Designing a minibinder for a Vibrionaceae tail assembly chaperone

The site on this Vibrionaceae tail assembly chaperone poses a problem of mixed chemistry: exposed hydrophobic side chains lie beside charged groups and polar loops, and a binder has to accommodate them all on one surface. Every structure and binding outcome described here is computed, with nothing measured.

Target sequence: MKISDVIDRLGVDLVDKDYVHWSREALLSYINDGLSEMALSLPSQFRVVATVQTETGEVTLPPDGIKVLSVQEVEGRPVNYVEMVKLNQLDAAWRGRVGQPSSWTQQEDEERSYSLYPRPATRVSVTHAYSAFMPRQEDDELPVHPAFLPAVVDYALYRAYGKDGQHASEQTKSMSHYHTFNAAIGREAEVKQRHKRERAQRENQR

Starting binder, 76 residues: DQAKIYLVQLILQGEYADEAFDRLREAYRAYEKAPSEKRVAEIERILARIREHFGEGEELSRKLSAALRREFRENQ

The binder presents mainly its first helix to the site. Facing it are the target's helical K86 and L90, strand residues S102 and Y117, and loop residues V82, D91, R97 and P118. Substitutions are always in the binder, and each variant is made from and compared with the working design, the best one so far.

Q: Binder I5, in helix 1, packs against the target's R97 and P118, while R25, in helix 2, lies against target L90. What does I5T+R25L do?

A: This variant is superior by the score and becomes the working design. T5 and L25 keep the same partners. Binder Q9 gains a hydrogen bond to the target's Q100 backbone and shifts its packing from S102 to P118, while binder K4 comes near the like charge of R97. Leucine plausibly suits the nonpolar L90 better than arginine does, but neither substitution can be credited alone.

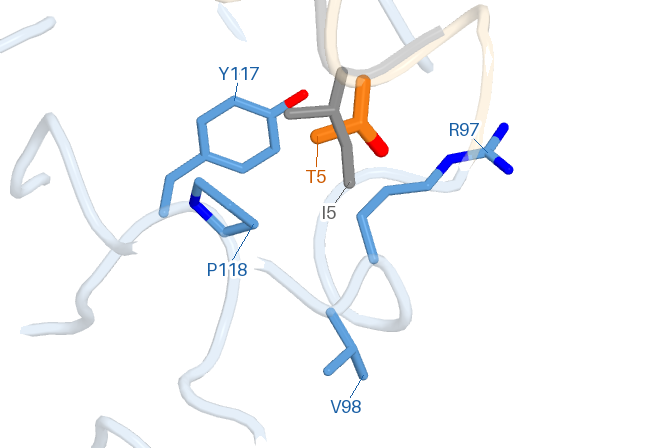
I5T beside target R97, V98, Y117 and P118, with the old side chain gray, the new one orange and target residues blue. Here and below, any dashes link polar atoms that lie close in one sampled model; the text counts only contacts that most of the models share.

Q: Binder L12, in helix 1, touches the target's V82, L90 and Y117. How does L12H fare?

A: By the score it is far inferior, and no reliable binding arrangement emerges. A polar, rigid imidazole ring is probably a poor replacement for leucine among these largely hydrophobic neighbours.

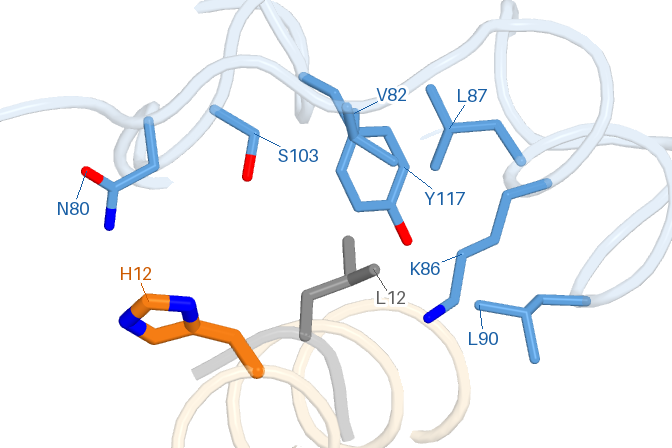
L12H laid onto the earlier design's pose, near target V82, K86, L90 and Y117.

Q: Next to L12, binder I11 rests on target L90. What follows from I11V+L12M?

A: The pair is inferior by the score. V11 still reaches L90, and M12 touches V82, K86 and L90 but not Y117. Binder K4 gains a hydrogen bond to the L90 backbone, while Q9 loses its bond to Q100. The smaller valine or the more flexible methionine may fit the patch less snugly.

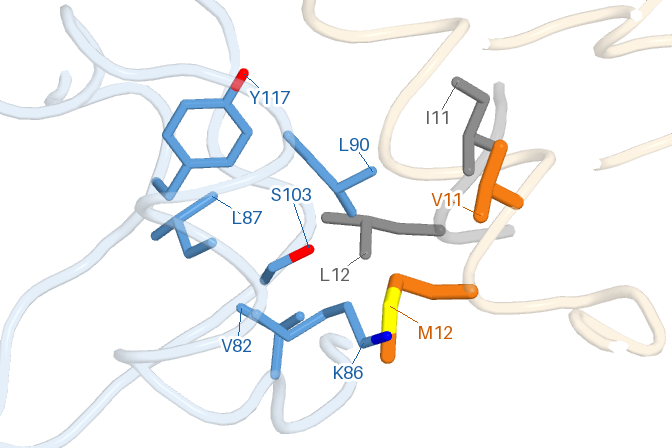
L12M and I11V with target V82, K86, L87, L90 and Y117.

Q: D1, at the binder's tip, only grazes target V98, and L12 sits in the patch around target L90. What happens with two aromatic rings, D1Y+L12F?

A: The result is far inferior by the score, and the binder shifts on the target. Y1 hydrogen-bonds to S102 and the Q100 backbone, and F12 contacts V82, E83, K86 and L90. However, binder T5 leaves R97, V8 leaves L90 and Q9 loses its bond to Q100. The added bulk seems to buy new contacts by displacing existing ones.

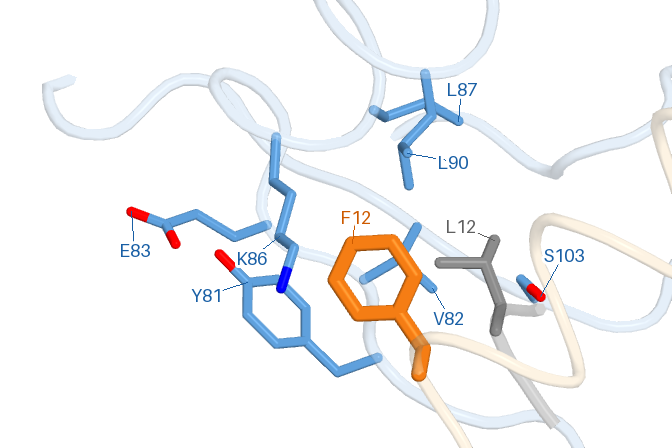
L12F among target V82, E83, K86, L87 and L90.

Q: Binder T5 lies against target R97 and P118, and I11 against target L90. Where does T5Q+I11M land?

A: It is inferior by the score, by a wide margin, with no dependable placement on the target. Both substitutions exchange a beta-branched side chain for a longer, more flexible one, which may loosen the fit of helix 1. Either could be responsible.

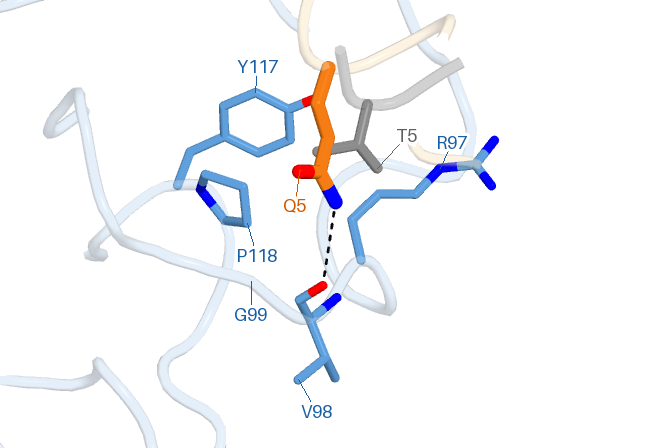
T5Q near target R97, V98, Y117 and P118.

Q: Binder Q9 hydrogen-bonds to the target's S102 and Q100 backbone and touches P118, while L25 covers target L90. What is the effect of Q9Y+L25I?

A: This variant is also far inferior by the score, and its position on the target is uncertain. Tyrosine is unlikely to reproduce the bonds of the glutamine amide, and isoleucine branches differently from leucine, so both are possible causes.

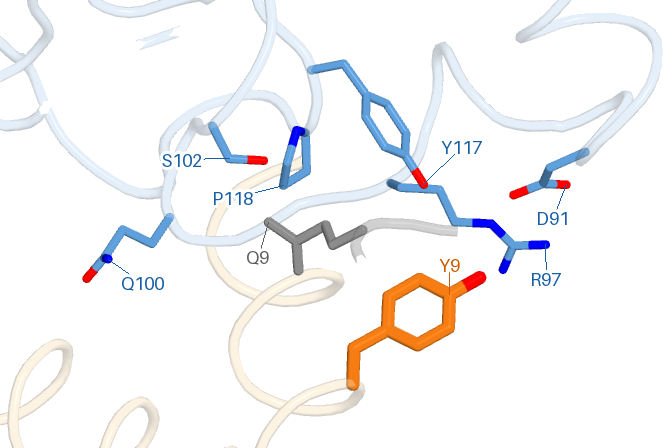
Q9Y laid onto the earlier design's pose, near target R97, Q100, S102 and P118.

Q: S65 and N75, in the binder's helix 4, make no lasting contact with the target. What does S65A+N75S do?

A: The variant is superior by the score, and both substitutions join the working design. Neither new residue engages the target, so the contacts do not explain the gain. Alanine favors helices more than serine does and might steady the fold, but that is conjecture.

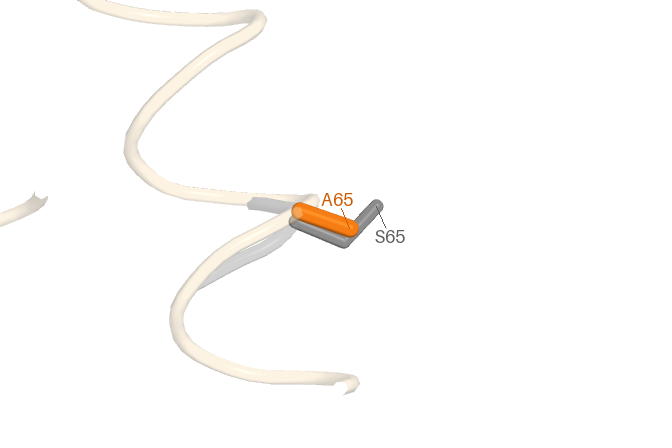
S65A, with no target residue close enough to be drawn.

Q: Binder K4, in helix 1, packs against target D91 and R97, and R29, in helix 2, hydrogen-bonds to the backbone of target Q89. How does K4Q+R29H compare?

A: By the score it is greatly inferior. Q4 keeps both neighbours, but H29 has no stable contact. Losing the Q89 bond may matter, as may losing a positive charge beside the acidic D91.

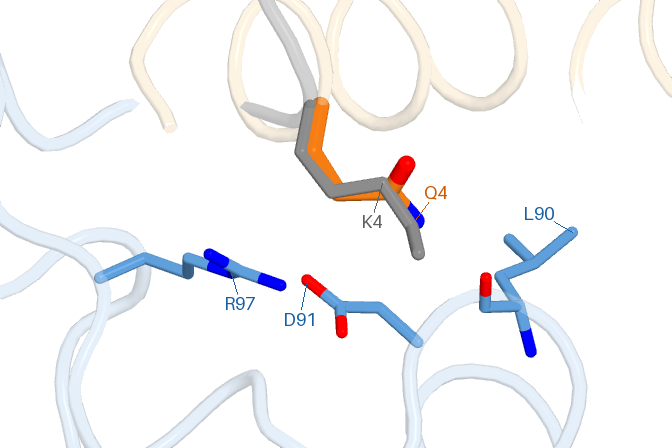
K4Q with target L90, D91 and R97.

Q: What about K4R alone, which keeps a positive charge between target D91 and R97?

A: It is inferior by the score. R4 retains both contacts and adds a hydrogen bond to the target's L90 backbone, yet it remains close to the positive R97. The broader guanidinium group may be harder to accommodate beside another arginine.

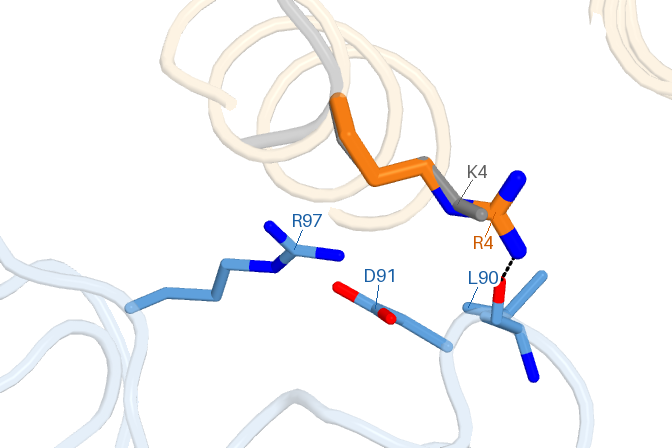
K4R with target L90, D91 and R97.

Q: Binder V8, in helix 1, nestles against the target's L90 and Y117. What comes of V8T?

A: Threonine is inferior by the score, although it touches the same two residues. It has nearly the shape of valine, with a hydroxyl in place of one methyl, so the likely cost is a polar group on a hydrophobic surface.

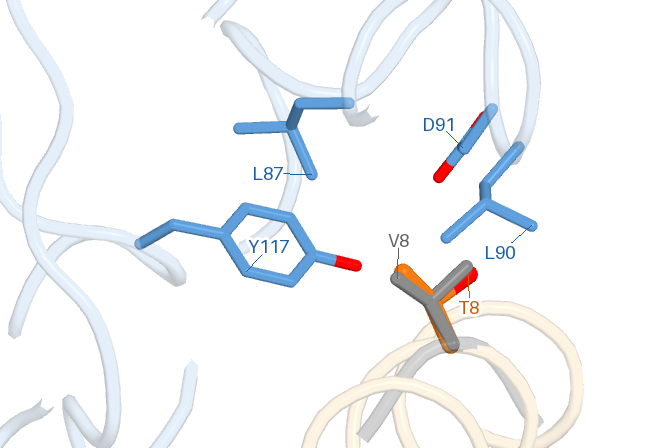
V8T among target L87, L90, D91 and Y117.

Q: Binder D1 now forms a salt bridge with target R97, and V8 contacts target L90 and Y117. How does D1S+V8I perform?

A: The combination is inferior by the score. S1 only brushes R97, while I8 keeps valine's partners and also reaches D91. The missing salt bridge could account for the decline, as could crowding from the extra carbon of isoleucine.

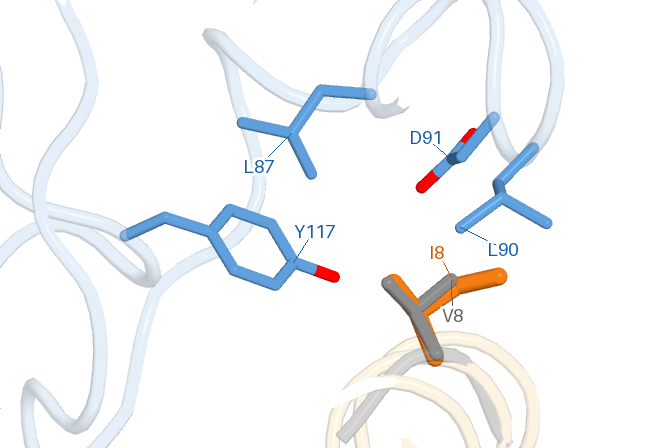
V8I among target L87, L90, D91 and Y117.

Q: Y16 lies in the binder loop after helix 1 and has no persistent target contact. What does Y16G bring?

A: It proves superior by the score and is carried into the working design. G16 makes no steady contact either, but its neighbour E15 gains a salt bridge with target K86. Glycine permits backbone angles that other residues disfavor, which may let the loop turn E15 toward that lysine.

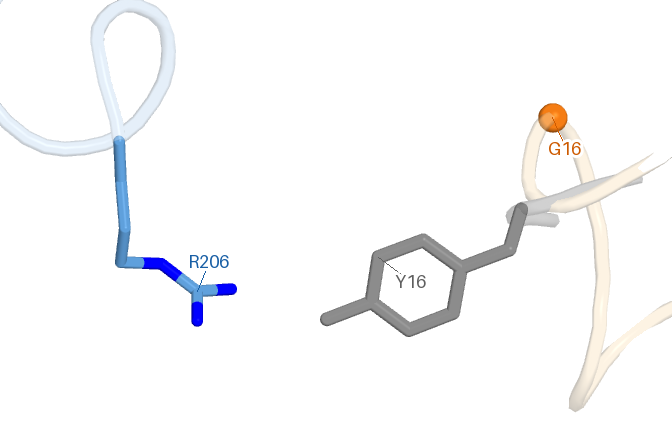
Y16G with target R206.

Q: With binder V8 on target L90 and Y117, and R29 bonded to the target's Q89 backbone, what does V8I+R29E do?

A: This pairing is far inferior by the score. I8 again adds D91, and binder L12 picks up Y117, but E29 holds no contact. A carboxylate cannot donate a hydrogen bond as arginine does. That loss is a likely contributor, though isoleucine may share the blame.

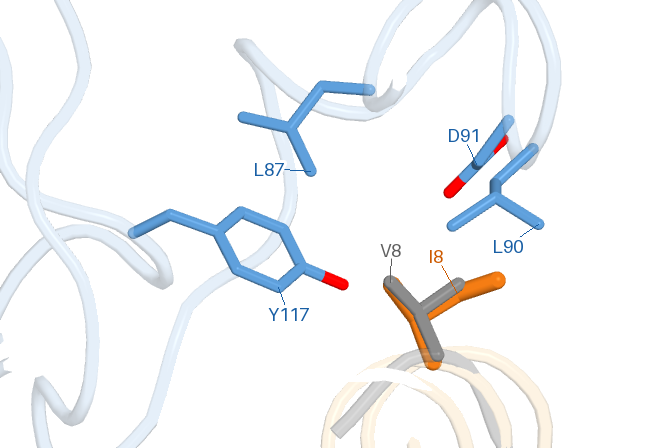
V8I with target L87, L90, D91 and Y117.

Q: Binder Q9 bonds to target Q100 and S102, and L12 now packs against target V82, K86 and L90. What results from Q9I+L12D?

A: The variant is inferior by the score, and heavily so. I9 touches S102 but makes neither hydrogen bond. D12 forms a salt bridge with K86 while giving up V82 and L90. One new ion pair apparently cannot repay the lost bonds and hydrophobic packing.

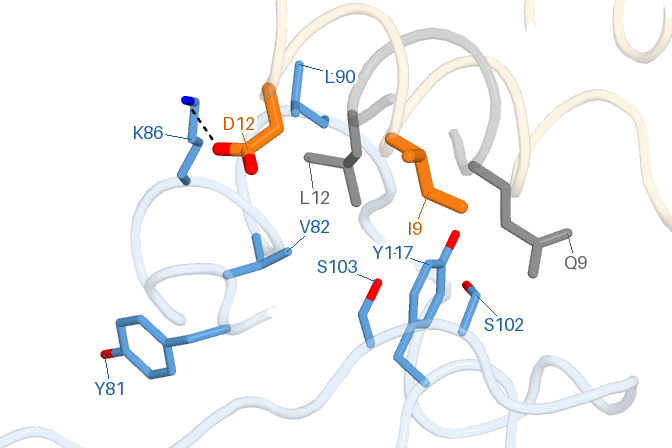
L12D and Q9I near target V82, K86, L90, S102 and Y117.

Q: Binder V8 still sits against target L90 and Y117. How does V8S turn out?

A: By the score, serine is far inferior. S8 keeps both partners and binder L12 gains Y117, so the list of contacts does not explain the drop. Serine is smaller than valine as well as polar, and probably covers this surface even less well than threonine.

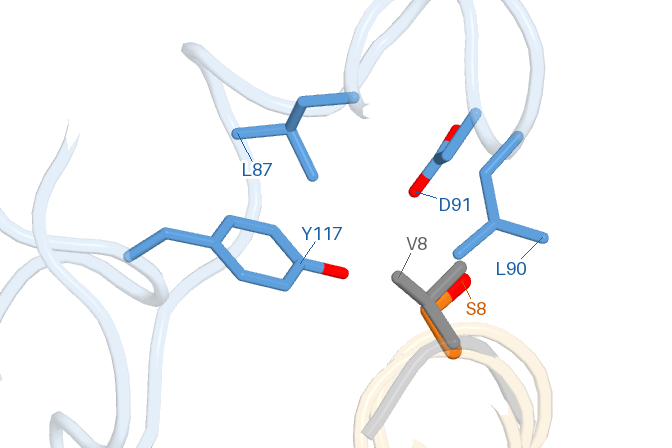
V8S among target L87, L90, D91 and Y117.

Q: Binder Q9 bonds to target S102 and the Q100 backbone, and R29 to the target's Q89 backbone. What is the outcome of Q9K+R29E?

A: It is inferior by the score to a large degree. K9 keeps the Q100 bond and packs against S102 and P118, but the S102 hydrogen bond is gone, as is the link to Q89. Binder D1 gains contacts with target G99 and Q100, evidently too little to compensate. The two substitutions cannot be weighed separately.

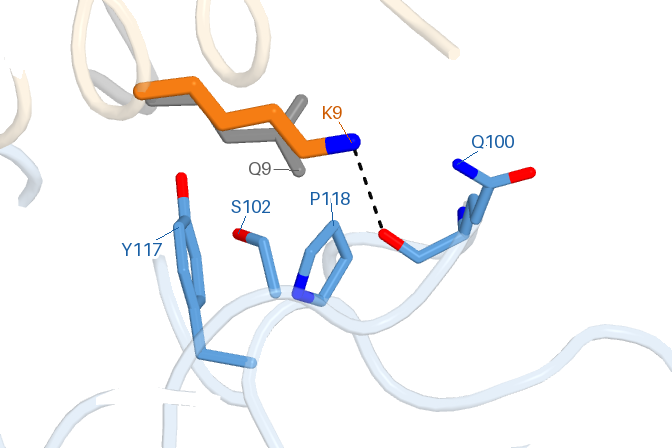
Q9K near target Q100, S102, Y117 and P118.

The best design overall carries I5T+Y16G+R25L+S65A+N75S. It is far superior by the score to the starting binder, and its interface is predicted with confidence.

Final sequence: DQAKTYLVQLILQGEGADEAFDRLLEAYRAYEKAPSEKRVAEIERILARIREHFGEGEELSRKLAAALRREFRESQ

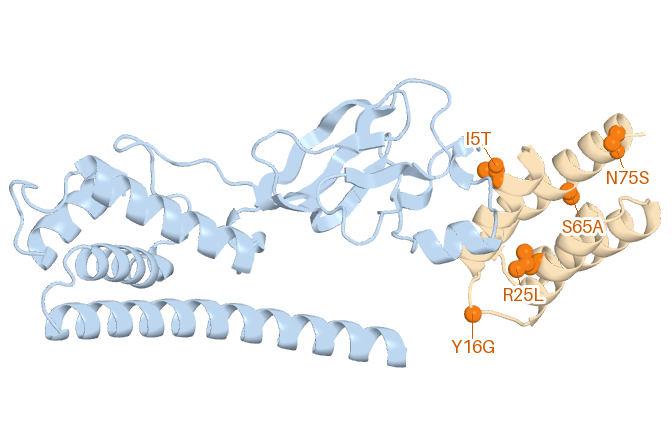
The whole final complex, with the target pale blue, the binder pale orange and the side chains that differ from the start as orange spheres.

The predictions favor a binder that surrounds target L90 with aliphatic side chains: V8, I11 and L12 from helix 1, and L25 from helix 2. The clearest evidence is for valine at position 8 and leucine at 12, where polar replacements lose ground even on their own. Larger hydrophobic residues there, tried only in pairs, bring no benefit.

Around that core, the favored binder has lysine at position 4 beside target D91, and a compact threonine at 5 against R97 and P118. Q9 hydrogen-bonds to target Q100 and S102, and R29 to the Q89 backbone. Acidic D1 and E15 pair with target R97 and K86, with glycine next to E15 in the loop. Positions 1, 5, 9, 11, 25 and 29 change only alongside others, so their individual preferences are less certain.

The predictions argue against polar or charged groups in the hydrophobic core, arginine at position 4, bulk that shifts the binder, and giving up the hydrogen bonds at 9 and 29. An added contact does not by itself improve predicted binding, and residues that never hold the target can still matter.